# Designing a minibinder against bacterial acylphosphatase

Target, bacterial acylphosphatase: MITRFRLHIQGKVQGVFYRKSAQIHALSLNLKGWVRNLPDGSVEAEIEGDPEACQAMIQWCRQGPPMAQIRDVAVEEIPVCGDTQFIVRK

Starting binder: GPVVEFDEEDLRELAPHPGASRIVLEAFAEELRRRNPELAERFKALLDSGKLTPELQRQFVERAMQ

The predicted pose of the binder on its target:
Amino acid sequence: MITRFRLHIQGKVQGVFYRKSAQIHALSLNLKGWVRNLPDGSVEAEIEGDPEACQAMIQWCRQGPPMAQIRDVAVEEIPVCGDTQFIVRK
Amino acid sequence: GPVVEFDEEDLRELAPHPGASRIVLEAFAEELRRRNPELAERFKALLDSGKLTPELQRQFVERAMQ
Repeated sequence: MITRFRLHIQGKVQGVFYRKSAQIHALSLNLKGWVRNLPDGSVEAEIEGDPEACQAMIQWCRQGPPMAQIRDVAVEEIPVCGDTQFIVRK
Repeated sequence: GPVVEFDEEDLRELAPHPGASRIVLEAFAEELRRRNPELAERFKALLDSGKLTPELQRQFVERAMQ
């Protein structure tokens, strides 16, 4: 079974190595999707894969890398898309 | 497996942020191996022995950008 989620991560989350850290962690969990910075200073991601791996990734996103300050992580389940990679999107 | 490449922006963000997680530092070690195998071996040795300080991390990341 494959699930997909959209994440909206708010706080001090840009310029703190969040996107690359997220890519590394998602790949370690065999997840697909992407992560990007938004113009308003937040981070957006979509993650797709095994349900337990998705939940582990969501929990990591609430912590972030050491220098991140996470105010909120909004999570929405969305339809699967069939991504084959996990990329940092511009 | 999937290759995690670090571009210049990634390295600039990593260098001043001591305390990067073990999994991140291992991914950086693989990037460093592609750029400079001898430097990567030194980095990995420090990481594995628990002797990698924040200042040493910064120095290795800065060398990777050269």

All structures and binding effects described here are computed predictions, not experimental measurements.

## The acidic helix and its flanking loops

Problem: Binder Asp10 rests against target Lys20 in a salt bridge. Binder Glu13 contacts target Gly15 and Phe17, hydrogen-bonds to that phenylalanine's backbone and pairs with target Arg19. What do D10E and E13D do together?

Solution: Predicted binding is reduced, so the starting design remains the current lead. The mutant cannot be placed reliably on the target. Both charges are preserved, which suggests that side-chain length matters at one or both positions.

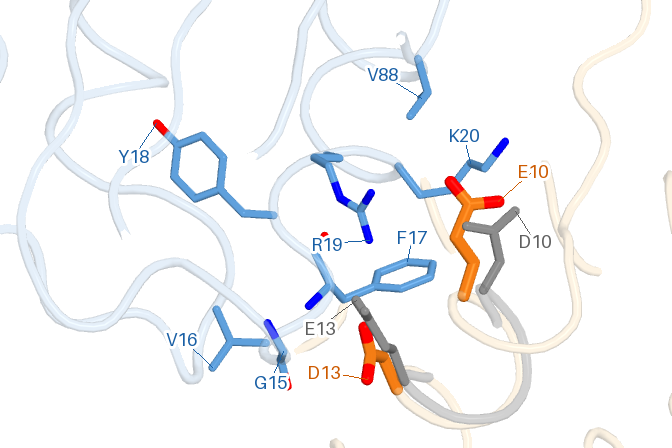
D10E and E13D on the earlier pose near target Phe17, Arg19 and Lys20, with old side chains gray, new ones orange and target residues blue. Only one of the repeated predictions is pictured each time, with dashes for its possible hydrogen bonds; the text goes by what most predictions agree on, which may be fewer bonds.

Problem: Binder Ala20 grazes target Pro66, and binder Ser21 grazes target His25. What follows from A20Q with S21P?

Solution: Predicted binding is greatly improved, and this mutant becomes the current lead. Binder Gln20 brushes target Phe17, Ser21 and Pro66, binder Pro21 grazes target His25, and binder Glu9 gains a salt bridge to target Lys90. Glutamine may fill a gap while proline stiffens the loop, but their contributions cannot be separated.

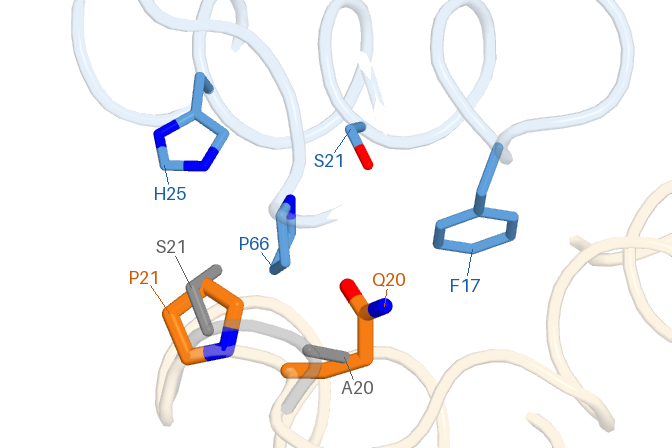
A20Q and S21P beside target Phe17, Ser21, His25 and Pro66.

Problem: Binder Glu9 pairs with target Arg19 and Lys90, while binder Gln20 lightly meets target Phe17, Ser21 and Pro66. How does E9Y with Q20E fare?

Solution: It is a far poorer predicted binder and is dropped. No dependable binding arrangement emerges. Tyrosine cannot form glutamate's salt bridges, and a charge at position 20 may sit badly among uncharged neighbours.

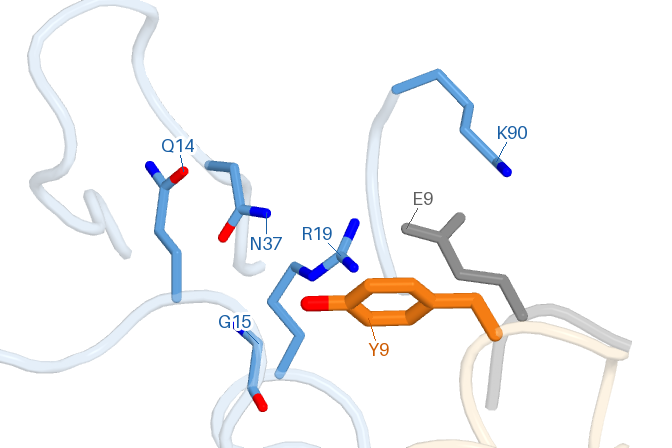
E9Y on the earlier pose, near target Arg19 and Lys90.

Problem: Binder Asp10 pairs with target Lys20, and binder Leu14 lies against target Phe17. What is the effect of D10L with L14V?

Solution: The pair is predicted to weaken binding sharply, so the current lead stands. The mutant's position is uncertain. Leucine removes a charge partner for the lysine, and the shorter valine may fall short of the aromatic ring.

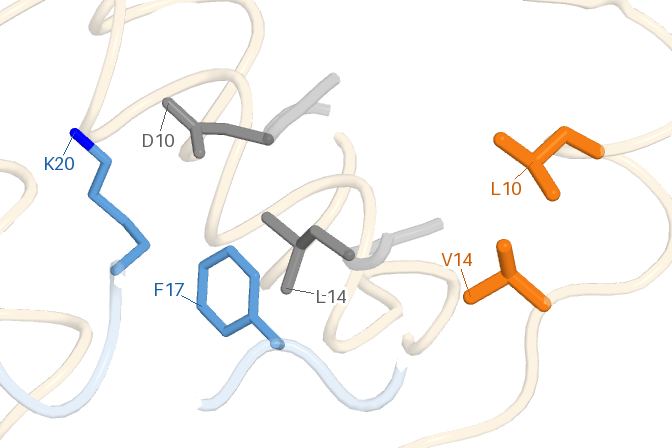
D10L and L14V on the earlier pose, with target Phe17 and Lys20.

Problem: Binder Phe6 sits against target Phe17 and Lys20, and binder His17 against target Val16 and Met67. What happens with F6L and H17R?

Solution: The mutant is far less likely to bind, by the model, and is not kept. It has no convincing placement. Lost aromatic packing, a long charged arginine beside nonpolar residues, or both could be responsible.

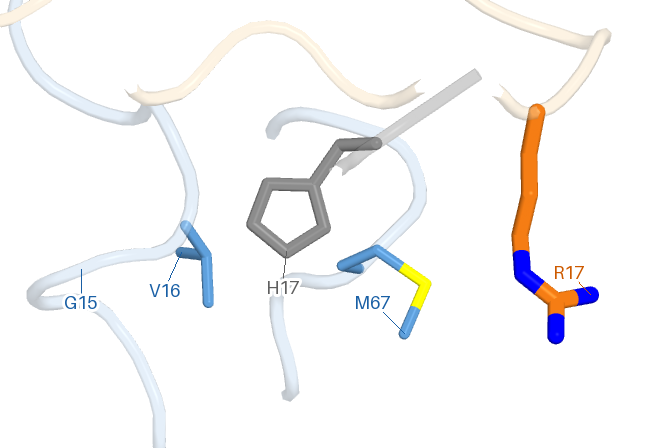
H17R on the earlier pose, near target Gly15, Val16 and Met67.

Problem: F6N alone replaces the binder ring that contacts target Phe17 and Lys20. How does the prediction respond?

Solution: Predicted binding is greatly reduced, and Phe6 stays. The model offers no reliable complex. A small polar amide probably cannot cover the target's aromatic ring and the hydrocarbon stem of its lysine as phenylalanine does.

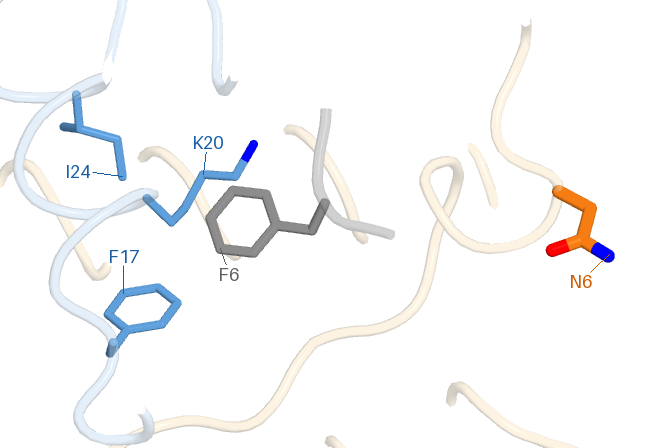
F6N on the earlier pose, with target Phe17, Lys20 and Ile24.

## The target helix from Arg19 to Leu27

Problem: Binder Pro2, in the N-terminal loop, leans on target Leu27. What does P2Y do?

Solution: Predicted binding is essentially unchanged, and the current lead keeps Pro2. The tyrosine meets the same leucine, while binder Gln20 settles closer to target Pro66. Either ring seems to supply enough nonpolar surface here.

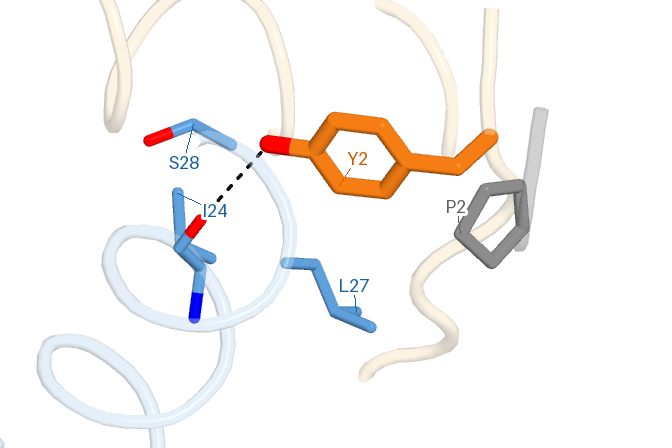
P2Y beside target Ile24, Leu27 and Ser28.

Problem: Binder Asp10, in the first helix, offers target Lys20 both contact surface and an opposite charge. What comes of D10W?

Solution: This replacement is expected to reduce affinity greatly and is discarded. Tryptophan reaches target Phe17, Arg19, Lys20 and Val88, but cannot form aspartate's salt bridge. Binder Asp7 also loses its bridge to target Lys90, and binder Glu9 its bridges to target Arg19 and Lys90. The broader contact apparently cannot repay the disrupted charge pairing.

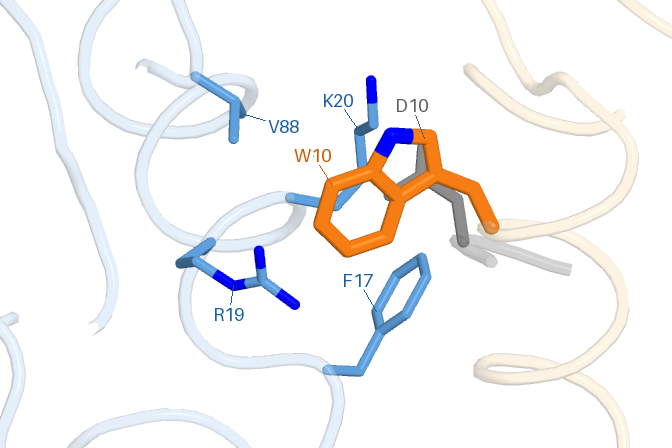
D10W among target Phe17, Arg19, Lys20 and Val88.

## Around target Phe17 and Pro66

Problem: Binder His17 contacts target Val16 and Met67, and binder Gln20 skims target Phe17, Ser21 and Pro66. What results from H17G with Q20R?

Solution: The model finds this mutant much less likely to bind, and the current lead holds. Its contacts cannot be read with confidence. Glycine may loosen the loop, or arginine may be too long or too charged for its site.

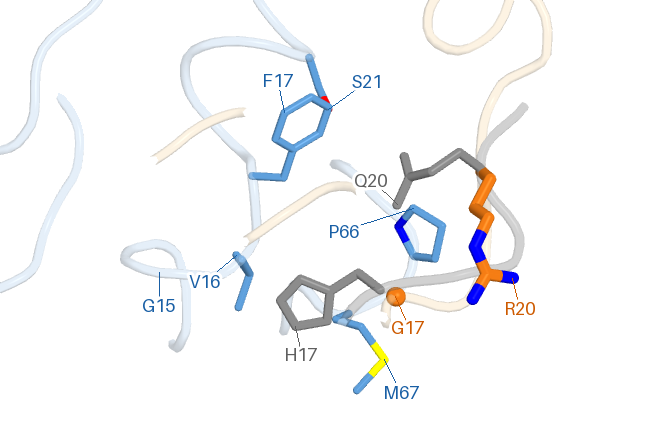
H17G and Q20R on the earlier pose, near target Val16, Phe17, Pro66 and Met67.

Problem: Binder Leu14, in the first helix, presses against target Phe17. How does L14Q fare?

Solution: It is predicted to weaken binding severely, so Leu14 is retained. No trustworthy placement is found. Glutamine has similar bulk, so its polar tip is probably the mismatch with the nonpolar ring.

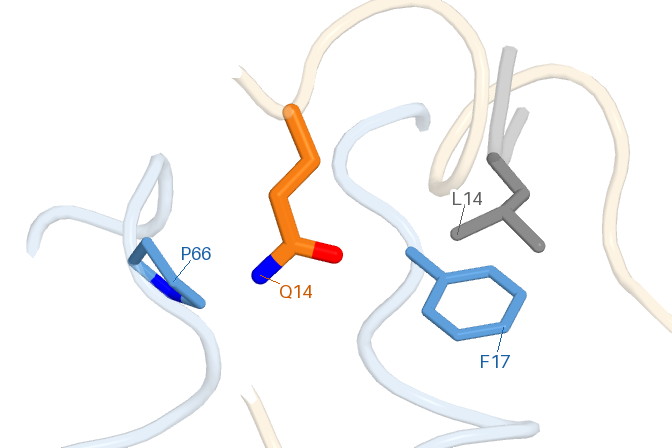
L14Q on the earlier pose, with target Phe17 and Pro66.

Problem: L14K puts lysine in place of that same binder leucine beside target Phe17. What is the outcome?

Solution: This is also a far poorer predicted binder, and it is set aside. Its docking is unresolved. Lysine can interact favorably with aromatic rings, but this site appears to need leucine's branched hydrocarbon surface.

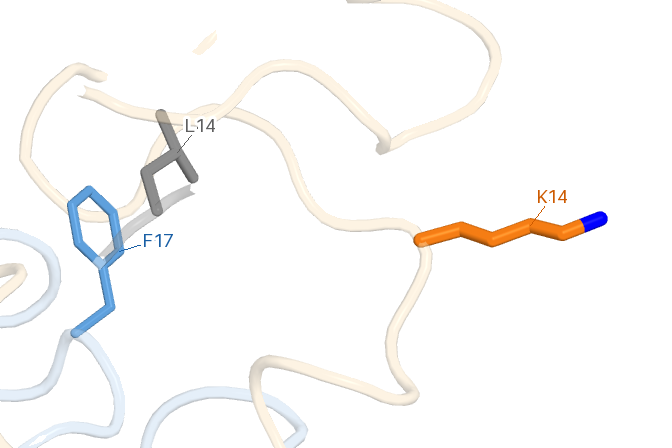
L14K on the earlier pose, beside target Phe17.

Problem: Binder Asp10 bridges to target Lys20, and binder Leu14 covers target Phe17. What happens when D10E accompanies L14Q?

Solution: Predicted binding is greatly reduced, and neither replacement is kept. The complex is again uncertain. L14Q alone causes a large predicted loss, so this mutant says little about glutamate at position 10.

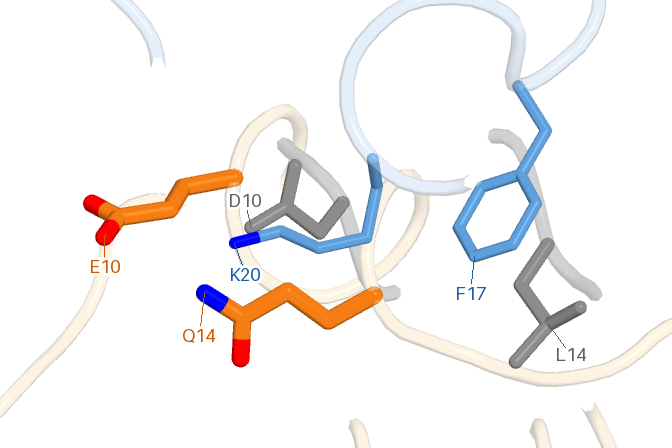
D10E and L14Q on the earlier pose, with target Phe17 and Lys20.

Problem: Binder Gln20 makes light contact with target Phe17, Ser21 and Pro66. What does Q20I do?

Solution: It is expected to reduce affinity steeply, and Gln20 stays. The model cannot settle on a bound position. The light contacts hardly explain so large an effect, though isoleucine branches next to the backbone and may distort the loop.

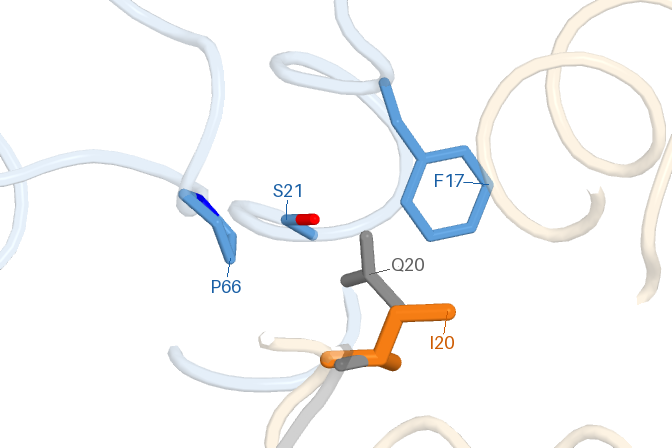
Q20I on the earlier pose, near target Phe17, Ser21 and Pro66.

## The interface edges and the binder's helices

Problem: Binder Val4 touches target Ile24, and binder Glu9 bridges to target Arg19 and Lys90. What follows from V4I with E9I?

Solution: The mutant is a much poorer predicted binder and is not adopted. The binder shifts: its Ile4 only grazes target Gln23, and its Ile9 has no lasting partner. Binder Asp7 loses target Lys90, and binder Val24 loses target Ile24. As with E9Y, the missing charge is a plausible cause, but neither mutant isolates it.

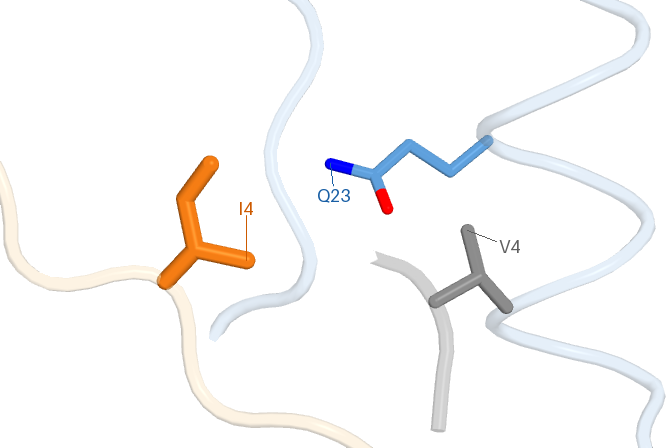
V4I near target Gln23, with the old binder laid onto the new pose.

Problem: Binder His17 lies in a loop against target Val16 and Met67. How does H17S fare?

Solution: Predicted binding is improved, and this mutant becomes the current lead. Serine only brushes target Val16, Phe17 and Met67, so tighter packing does not explain the gain. A small polar side chain may relieve crowding without giving the loop glycine's flexibility.

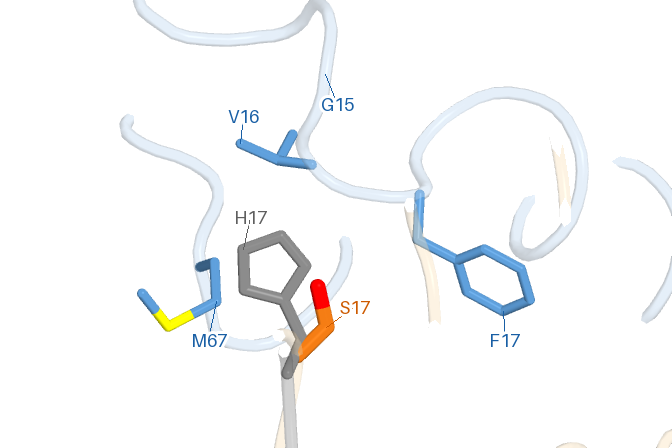
H17S beside target Gly15, Val16, Phe17 and Met67.

Problem: Binder Asp10 pairs with target Lys20, and binder Ala27, in the second helix, nestles against target Ile24. What do D10N and A27L do together?

Solution: They are predicted to weaken binding greatly, leaving the current lead in place. No reliable arrangement is found. Asparagine keeps aspartate's shape without its charge, and leucine may crowd the target helix; either could account for the loss.

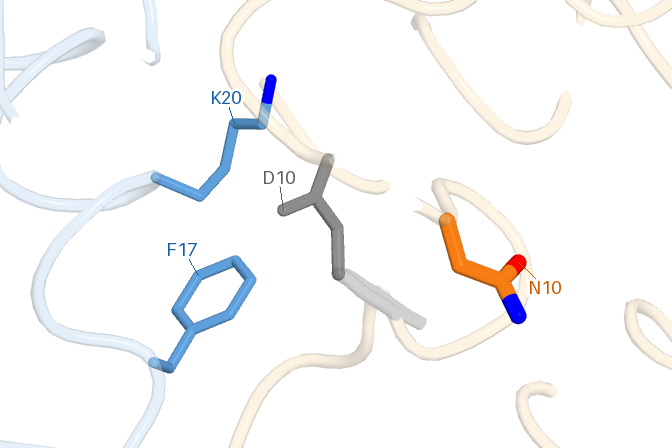
D10N on the earlier pose, with target Phe17 and Lys20.

Problem: Binder Leu46 and Ser49, in the third helix, make no consistent contact with the target. What is the effect of L46A with S49A?

Solution: The pair is expected to enhance affinity and joins the current lead. Neither alanine steadily touches the target, and binder Val4 loses its contact with target Ile24, so the contacts do not explain the gain. Alanine favors helices and may help the binder hold its shape.

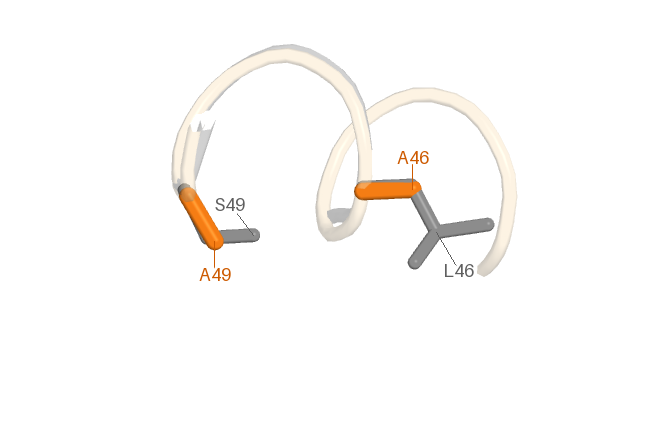
L46A and S49A, with no target residue close enough to be drawn.

## What this target wants from a binder

The best design overall carries A20Q, S21P, H17S, L46A and S49A. It is a far better predicted binder than the starting design, and its interface is modelled with confidence.

Final binder: GPVVEFDEEDLRELAPSPGQPRIVLEAFAEELRRRNPELAERFKAALDAGKLTPELQRQFVERAMQ

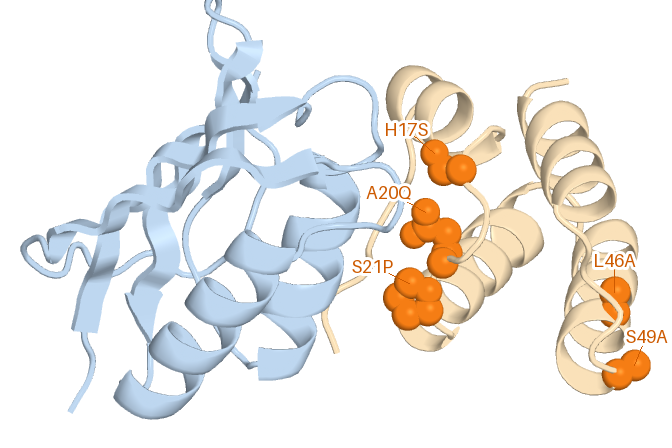
The whole final complex, with the target pale blue, the binder pale orange and side chains that differ from the start as orange spheres.

The predictions favor nonpolar cover for target Phe17 and Ile24. Binder Phe6, Leu14 and Val24 surround the phenylalanine, while binder Ile23, Val24 and Ala27 meet the isoleucine. Single replacements most clearly support a large hydrophobic side chain at binder positions 6 and 14. Binder position 2, against target Leu27, accepts proline or tyrosine.

They also favor acidic side chains facing target Arg19, Lys20 and Lys90, supplied by binder Asp7, Glu9, Asp10 and Glu13. Hydrogen bonds from binder Glu13 to the backbone of target Phe17, and from the backbone of binder Glu5 to target Lys20, complete this polar network. Every mutant altering binder position 9, 10 or 13 is a poorer predicted binder, although only D10W tests one of them alone.

In the binder loop near target Pro66 and Met67, the model prefers Ser17 and the combination of Gln20 with Pro21. Away from the interface, it prefers the paired alanines at binder positions 46 and 49. The predictions argue against polar replacements at binder positions 6 and 14, isoleucine at position 20, and trading salt bridges for bulk, even when the larger side chain touches more of the target.